Q: The target is a TIGR03067 domain-containing protein from Planctomycetota, or possibly one domain of it: MQRFTYLFAFVIIFSIFASSTSAQEKDIEKISGTWILESGELGGKKLPQEFIASVSLIISGTSYSTKVGTLTDKGNLKFYPDSKPKGMDIIGTEGPNQGKTFPAIYEFSGNILMICYDLEGKKKPDAFKSTLGSQTFLAIYKREKK

The starting minibinder is: SRKEILKELIKLIKQGDPEKVREYLKSAAKKAEEEGDEDEEIFVEYLMMFFDKFSDNNNPEAFVEFVEEILEQ

Modelled complex:
């Protein structure tokens, strides 16, 4: 009885993974490219324009590279496009965020990419909003035109 | 002014004592608050956050370059 119960639960787990792989591959293809920061907001306070001009993001497959001036922050992205809002783990591997993981939400439409995450990395935000007094960072990027 | 803060910040960072940099930035934020200059207070708060991020990554030279780019705008 006990061994039969474990086998049944194991089968149910396998059926969950199939649909997310196809959606992830589509978002990886669409989100790849160079993104220029259009606005940023932390704890309800807008990032000054001087800082915005120095920030860019390159996404290549599941890899990212963020530049802040000459400082580079690199890592990997793990996509959860079936969650609502769409989820993403930002996994720092080089630079200021090395060894840190930030549960995030994302959405994109054509040439606009929104990413929202908590700087403490505790939990994924529920909405694309940087509430006053929070540690939530909301970034809006525009795709670089070539 | 923002330019005066950035110039002093570069000078202090080059002295190699991050606690003096933090003390200066805290003082600059407090002065902006007392003067009711919310935009300058927010500017300094972001400077403190970025300085801490670069300093924790042991890369103060990259922060100086970042500040120099802002100053030249």
């Amino acid at each position: 009885m006990q061994r039969f119960t474990y086998l049944f639960a194991f089968v149910i787990i396998f059926s969950i993974f199939a649909s997310s792989t196809s959606a992830q591959e589509k978002d990886i293809e669409k989100i790849s490219g160079t993104w220029i920061l259009e606005s940023g907001e932390l704890g309800g306070k807008k990032l000054p324009q001087e800082f915005i001009a120095s920030v860019s993001l390159i996404i290549s497959g599941t890899s990212y590279s963020t530049k802040v001036g000459t400082l580079t922050d690199k890592g990997n992205l793990k996509f959860y496009p079936d969650s609502k809002p769409k989820g993403m783990d930002i996994i720092g591997t080089e630079g200021p965020n090395q060894g840190k993981t930030f549960p995030a939400i994302y959405e994109f439409s054509g040439n606009i990419l929104m990413i929202c995450y908590d700087l403490e990395g505790k939990k994924k935000p529920d909405a694309f909003k940087s509430t006053l007094g929070s540690q939530t960072f909301l970034a809006i990027y525009k795709r670089e035109k070539k | 002014s923002r330019k005066e803060i950035l110039k002093e910040l570069i000078k202090l960072i080059k002295q190699g004592d991050p606690e003096k940099v933090r003390e200066y930035l805290k003082s600059a934020a407090k002065k902006a608050e007392e003067e009711g200059d919310e935009d300058e207070e927010i500017f300094v708060e972001y400077l403190m956050m970025f300085f801490d991020k670069f300093s924790d990554n042991n890369n103060p030279e990259a922060f100086v370059e970042f500040v120099e780019e802002i100053l030249e705008q």

A: Every structure and binding effect discussed here is computed rather than measured.

Q: Is the p.Arg2Lys/p.Tyr46Ile/p.Phe66Leu variant worse at binding than the starting design?

A: Yes, it is predicted to be worse. These substitutions shorten a basic side chain in helix 1 and replace aromatics in helices 3 and 4. Neither design docks reliably, so contacts cannot explain the decline. The starting design remains the current lead.

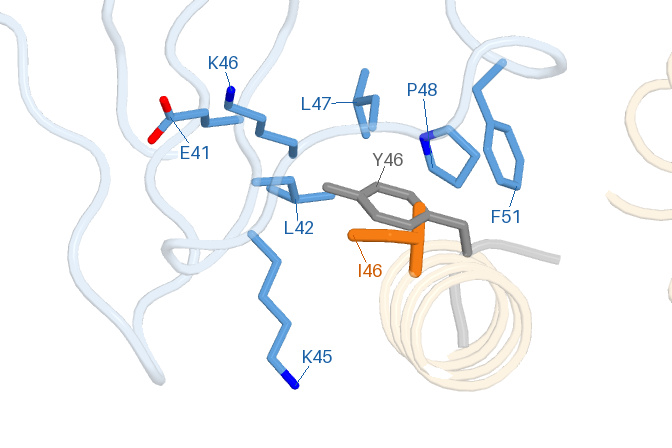
Binder p.Tyr46Ile near target Leu42, Leu47, Pro48 and Phe51, with the old side chain gray, the new one orange and target residues blue. In every panel, a dashed line is a polar contact in that particular model; a bond that most other predictions lack is treated as absent in the text.

Q: What is the binding consequence of p.Lys53Gln?

A: None, as predicted. Removing this positive charge from helix 3 leaves the binding mode uncertain, and the substitution is not kept.

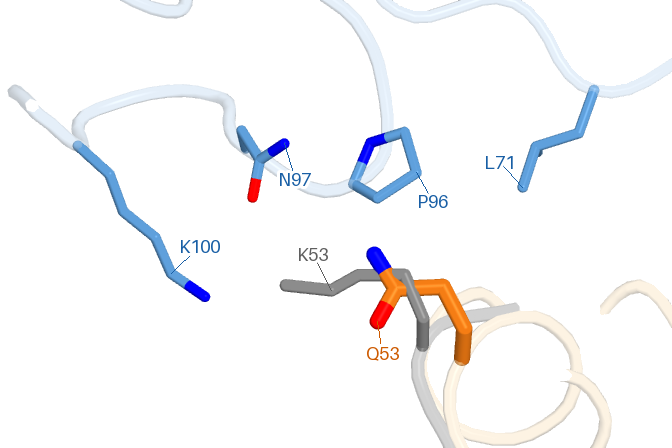
Binder p.Lys53Gln with target Leu71, Pro96, Asn97 and Lys100.

Q: Would p.Ile70Asn be a step backward?

A: Yes, predicted binding worsens. A hydrophobic residue in helix 4 becomes polar and less suited to a helix, but there is no dependable complex in which to trace the effect.

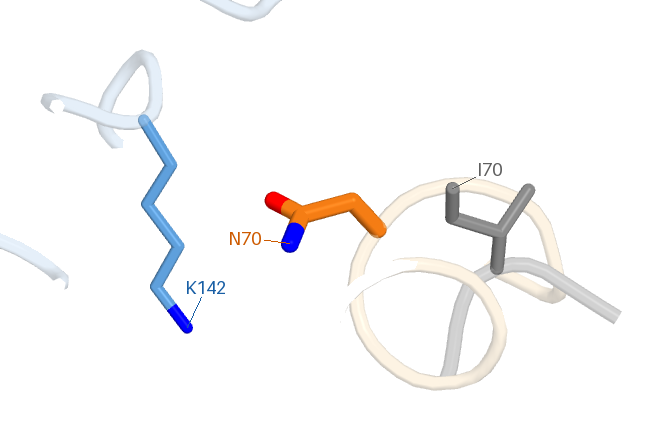
Binder p.Ile70Asn with target Lys142, the old binder superimposed on the new pose.

Q: Would p.Ile42Thr bind less well than the current lead?

A: No, about as well in the model. This smaller, more polar residue in helix 3 does not settle the binder's placement, so the starting design stays.

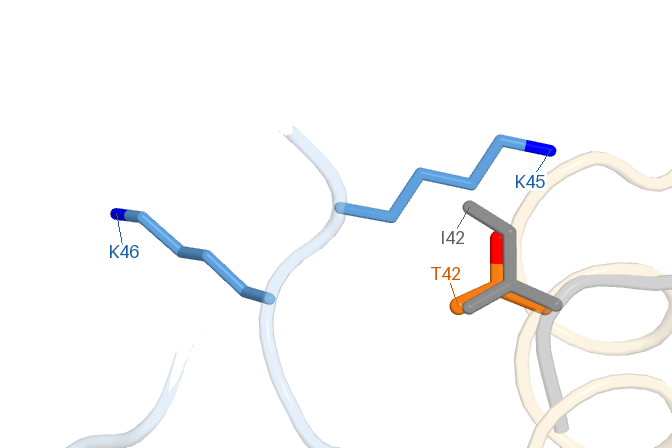
Binder p.Ile42Thr with target Lys45 and Lys46.

Q: Is p.Tyr46Trp/p.Lys53Gln/p.Asn59Gln worse at binding?

A: No, it is predicted to be far better, and becomes the current lead. A well-defined complex now appears. Binder Trp46, in helix 3, rests against target Leu42, Lys46, Leu47, Pro48 and Phe51, and hydrogen-bonds to the backbone of that Lys46. Binder Gln53 only grazes target Leu71, while Gln59, in a loop, brushes target Thr70 and Leu71.

An indole offers both a broad nonpolar face and a hydrogen-bond donor, which suits this stretch of target. That makes tryptophan a plausible contributor, although it is not tested alone.

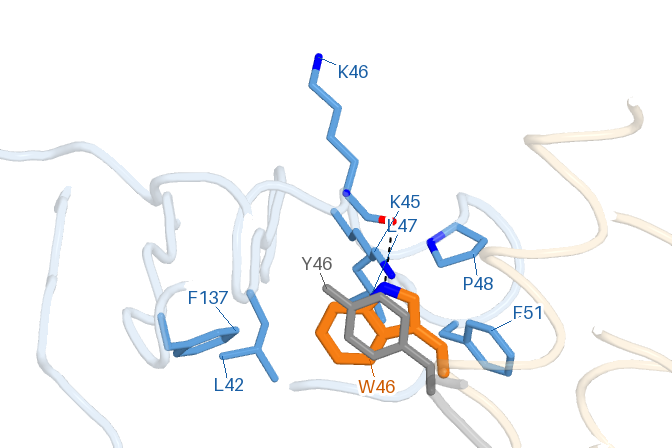
Binder p.Tyr46Trp with target Leu42, Lys46, Leu47, Pro48, Phe51 and Phe137.

Q: How would you sum up the effect of p.Phe50Leu?

A: Decline, and a large one by prediction. Binder Phe50, in helix 3, lies against target Leu47, Phe51 and Val68. With leucine, the complex is no longer placed reliably. Hydrophobicity alone seems insufficient here, and the patch probably needs the ring's size and flat shape.

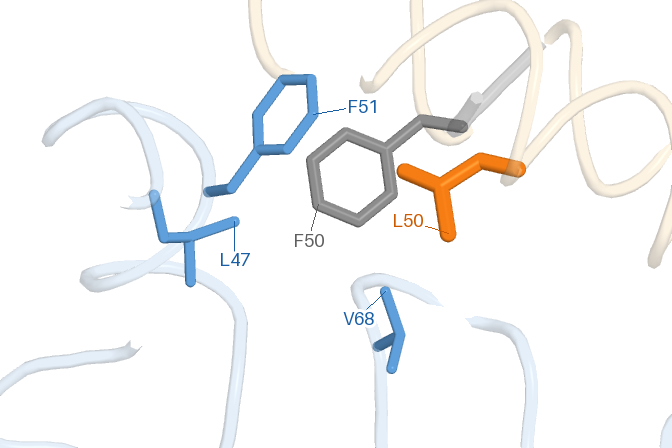
Binder p.Phe50Leu with target Leu47, Phe51 and Val68.

Q: Does p.Arg2Ser/p.Ile42Met/p.Glu65Lys set the binder back?

A: Yes, modelled binding worsens sharply and the docking becomes uncertain. In the current lead, Arg2 packs and forms a salt bridge with target Glu50, Ile42 leans on target Lys45, and Glu65, in helix 4, skims target Thr70. Serine cannot make that salt bridge, but the damage cannot be assigned among three simultaneous changes.

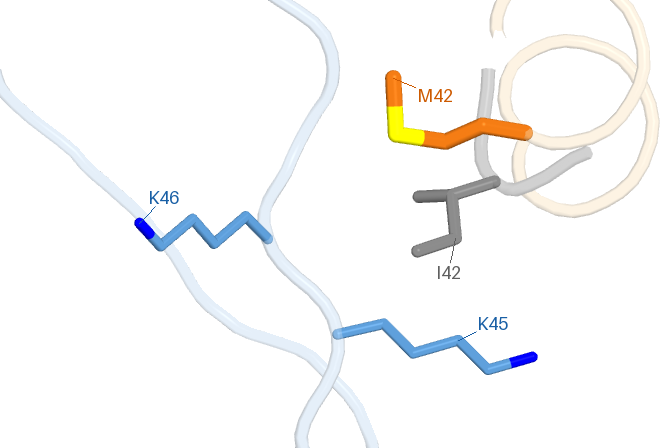
Binder p.Ile42Met with target Lys45 and Lys46.

Q: Would p.Phe54Tyr bind less well than the current lead?

A: No, it is expected to bind about as well. Binder Phe54, in helix 3, contacts target Val68 and Leu71. Tyrosine still packs against Leu71 and adds hydrogen bonds to the backbone of target Val68, Thr70 and Leu71. Binder Asn57 also reaches target Gly95, while Arg2 loses its packing against target Glu50. The cost of stripping water from the hydroxyl may offset the new bonds. Phenylalanine stays.

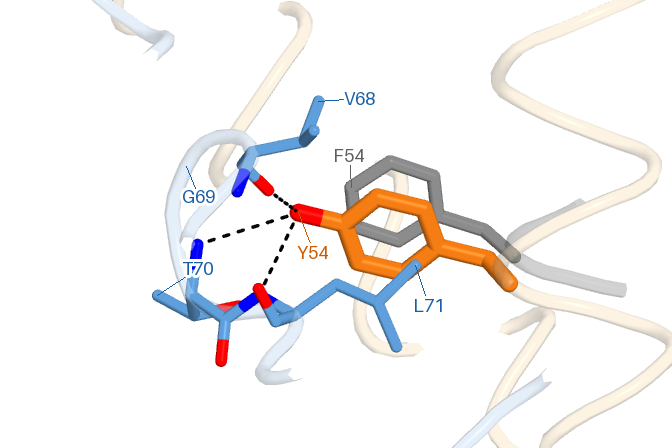
Binder p.Phe54Tyr with target Val68, Gly69, Thr70 and Leu71.

Q: Is p.Leu47His/p.Phe50Gln/p.Phe66Gln a worse binder?

A: Yes, far worse in the prediction, with no trustworthy binding mode. All three original residues touch target Phe51. Binder Phe50 also covers target Leu47 and Val68, and binder Phe66 covers target Ser54 and Val68. Polar replacements probably make a poor match for this largely oily surface, though their separate effects are unknown.

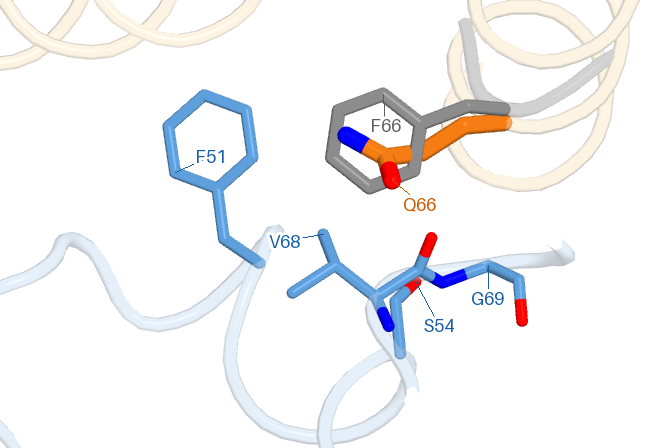
Binder p.Phe66Gln with target Phe51, Ser54, Val68 and Gly69, the variant superimposed on the earlier design's pose.

Q: What verdict describes p.Ile42Thr on the current lead?

A: Improvement, according to the model, and it is carried forward. Isoleucine packs against target Lys45, whereas threonine only brushes target Lys45 and Lys46. Meanwhile, binder Trp46 gains contact with target Phe137, so the smaller residue may let the tryptophan seat better. The same substitution is neutral in the starting design, which suggests that its value depends on an established interface.

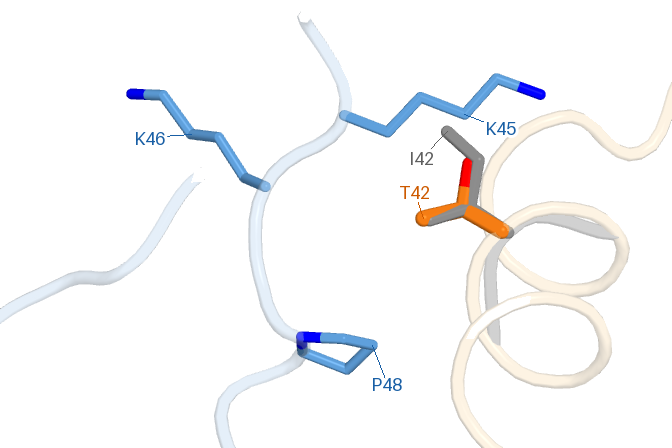
Binder p.Ile42Thr with target Lys45, Lys46 and Pro48.

Q: Would p.Phe66Leu be a step backward?

A: No, it is a predicted step forward and joins the current lead. Binder Phe66 touches target Phe51, Ser54 and Val68, while leucine keeps only Phe51. Binder Trp46 also loses its contact with that target ring. These losses do not explain the gain, though a smaller hydrophobic residue might relieve crowding. The failure of the first step, which includes this substitution, evidently says little about it alone.

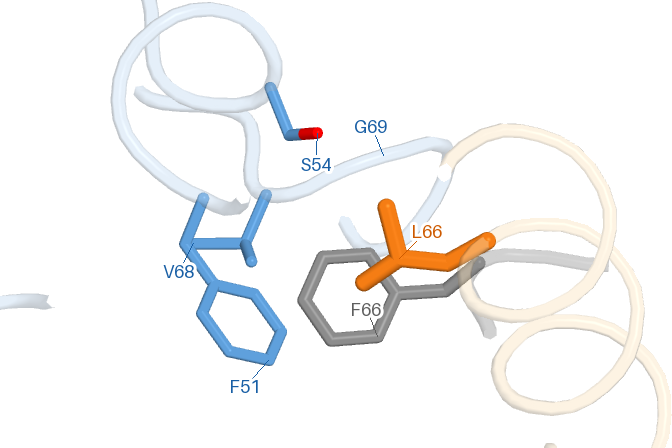
Binder p.Phe66Leu with target Phe51, Ser54, Val68 and Gly69.

Q: Would p.Asp56Lys bind less well than the current lead?

A: Yes, less well in the calculation, so aspartate stays. Binder Asp56, in helix 3, has no consistent target contact. Lysine reaches target Pro96 but brings a positive charge close to target Lys100. Binder Trp46 gains a hydrogen bond to the backbone of target Lys45, and binder Asn57 meets target Gly95. Repulsion may outweigh those additions in this setting.

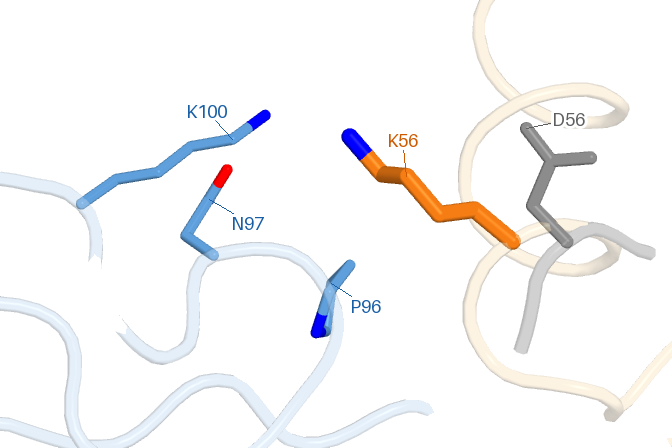
Binder p.Asp56Lys with target Pro96, Asn97 and Lys100.

Q: Is p.Arg2Lys on its own worse at binding?

A: Yes, it is predicted to be worse. Both residues form a salt bridge with target Glu50, but only arginine also packs against it. The broad guanidinium group may engage the glutamate better than lysine's amine does, so arginine stays.

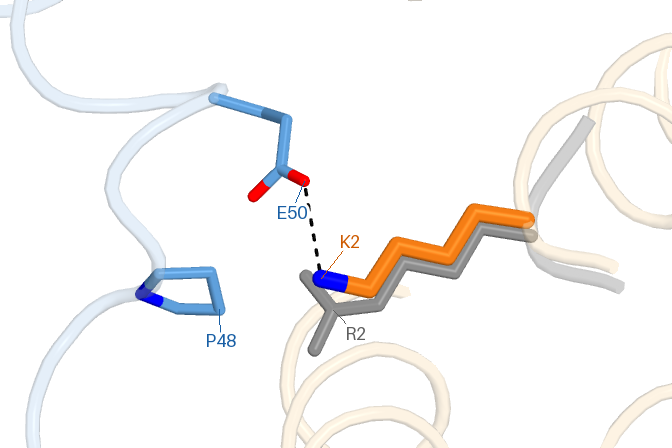
Binder p.Arg2Lys with target Pro48 and Glu50.

Q: What follows from p.Glu45Tyr/p.Phe50Lys/p.Gln59Leu?

A: Decline, predicted to be severe, and the complex becomes ill-defined. The variant removes the packing and salt bridge between binder Glu45, in helix 3, and target Lys45. It also replaces Gln59, which has only faint contacts, and puts a charge where Phe50 meets target Leu47, Phe51 and Val68. No single cause is isolated, but the result fits the earlier declines on replacing Phe50.

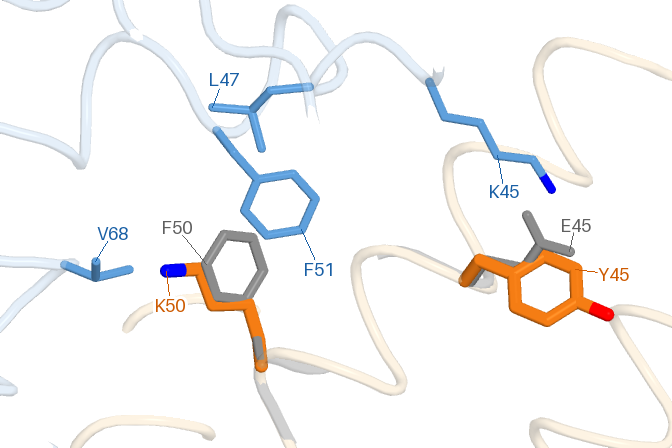
Binder p.Glu45Tyr/p.Phe50Lys with target Lys45, Leu47, Phe51 and Val68, the variant superimposed on the earlier design's pose.

Q: Is p.Met49Phe/p.Phe54Tyr/p.Asn57Val a step backward?

A: No, it is a step forward in predicted binding and becomes the current lead. All three sit in helix 3. Binder Met49 hardly reaches target Leu42, whereas phenylalanine packs against both Leu42 and Leu119. Tyr54 again trades packing against target Val68 for backbone hydrogen bonds to Val68, Thr70 and Leu71. Binder Asn57 contacts target Pro96, and valine extends this to Leu71 and Gly95.

Binder Trp46 also gains packing against target Glu41 and Phe51, plus a hydrogen bond to the backbone of target Lys45. Since tyrosine alone is neutral in an earlier lead, wider nonpolar coverage may be what helps, but the credit belongs to the combination.

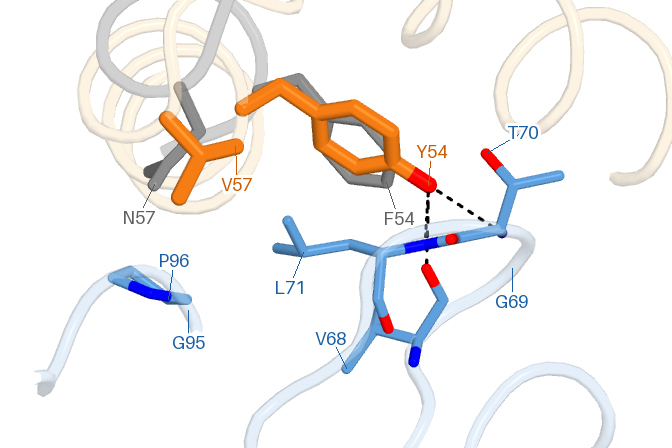
Binder p.Phe54Tyr/p.Asn57Val with target Val68, Thr70, Leu71, Gly95 and Pro96.

Q: Would p.Asp56Lys bind less well than this current lead?

A: No, about as well by prediction, and it is not adopted. Aspartate now grazes target Pro96, while lysine packs against it and again sits near target Lys100. The like charges are close in both backgrounds, so any penalty appears to depend on context. The contacts do not show why.

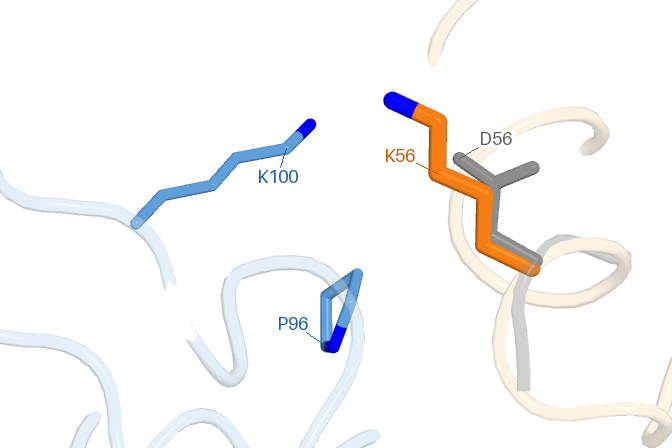
Binder p.Asp56Lys with target Pro96 and Lys100.

Q: Which design comes out best overall?

A: The one carrying p.Ile42Thr/p.Tyr46Trp/p.Met49Phe/p.Lys53Gln/p.Phe54Tyr/p.Asn57Val/p.Asn59Gln/p.Phe66Leu. It is predicted to bind far better than the starting design, with a confidently modelled interface.

Its sequence is: SRKEILKELIKLIKQGDPEKVREYLKSAAKKAEEEGDEDEETFVEWLMFFFDQYSDVNQPEAFVELVEEILEQ

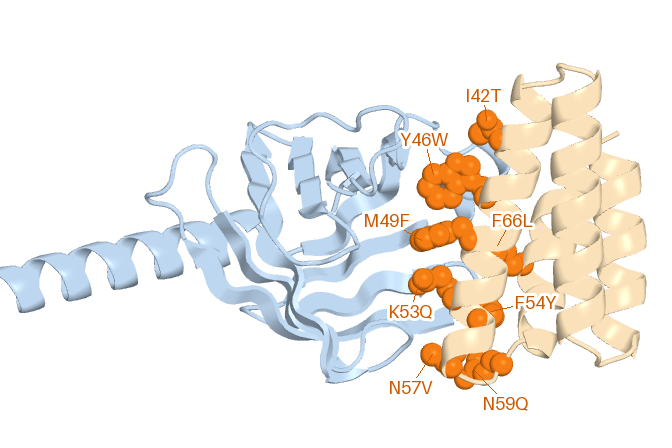
The whole final complex, with the target pale blue, the binder pale orange and side chains that differ from the start as orange spheres.

Q: What does this target want from a binder?

A: The predictions favor a helix presenting large aromatics to the hydrophobic surface around target Leu42, Leu47, Phe51 and Val68. Binder Trp46 supplies broad packing and backbone hydrogen bonds, and Phe50 has the clearest individual support. Nonpolar Phe43, Leu47 and Ile70 on the binder also meet target Phe51.

Favored as a group, binder Phe49 covers target Leu42 and Leu119, while Tyr54 and Val57 engage the region around target Leu71 and Pro96. At the edges, binder Arg2 pairs with target Glu50, and binder Glu45 with target Lys45. Bigger is not always better, since the models prefer threonine at binder position 42 and leucine at 66.

The predictions argue against shrinking Phe50, making the hydrophobic face polar or replacing Arg2, even with lysine. Lysine at binder position 56, beside target Lys100, is at best neutral.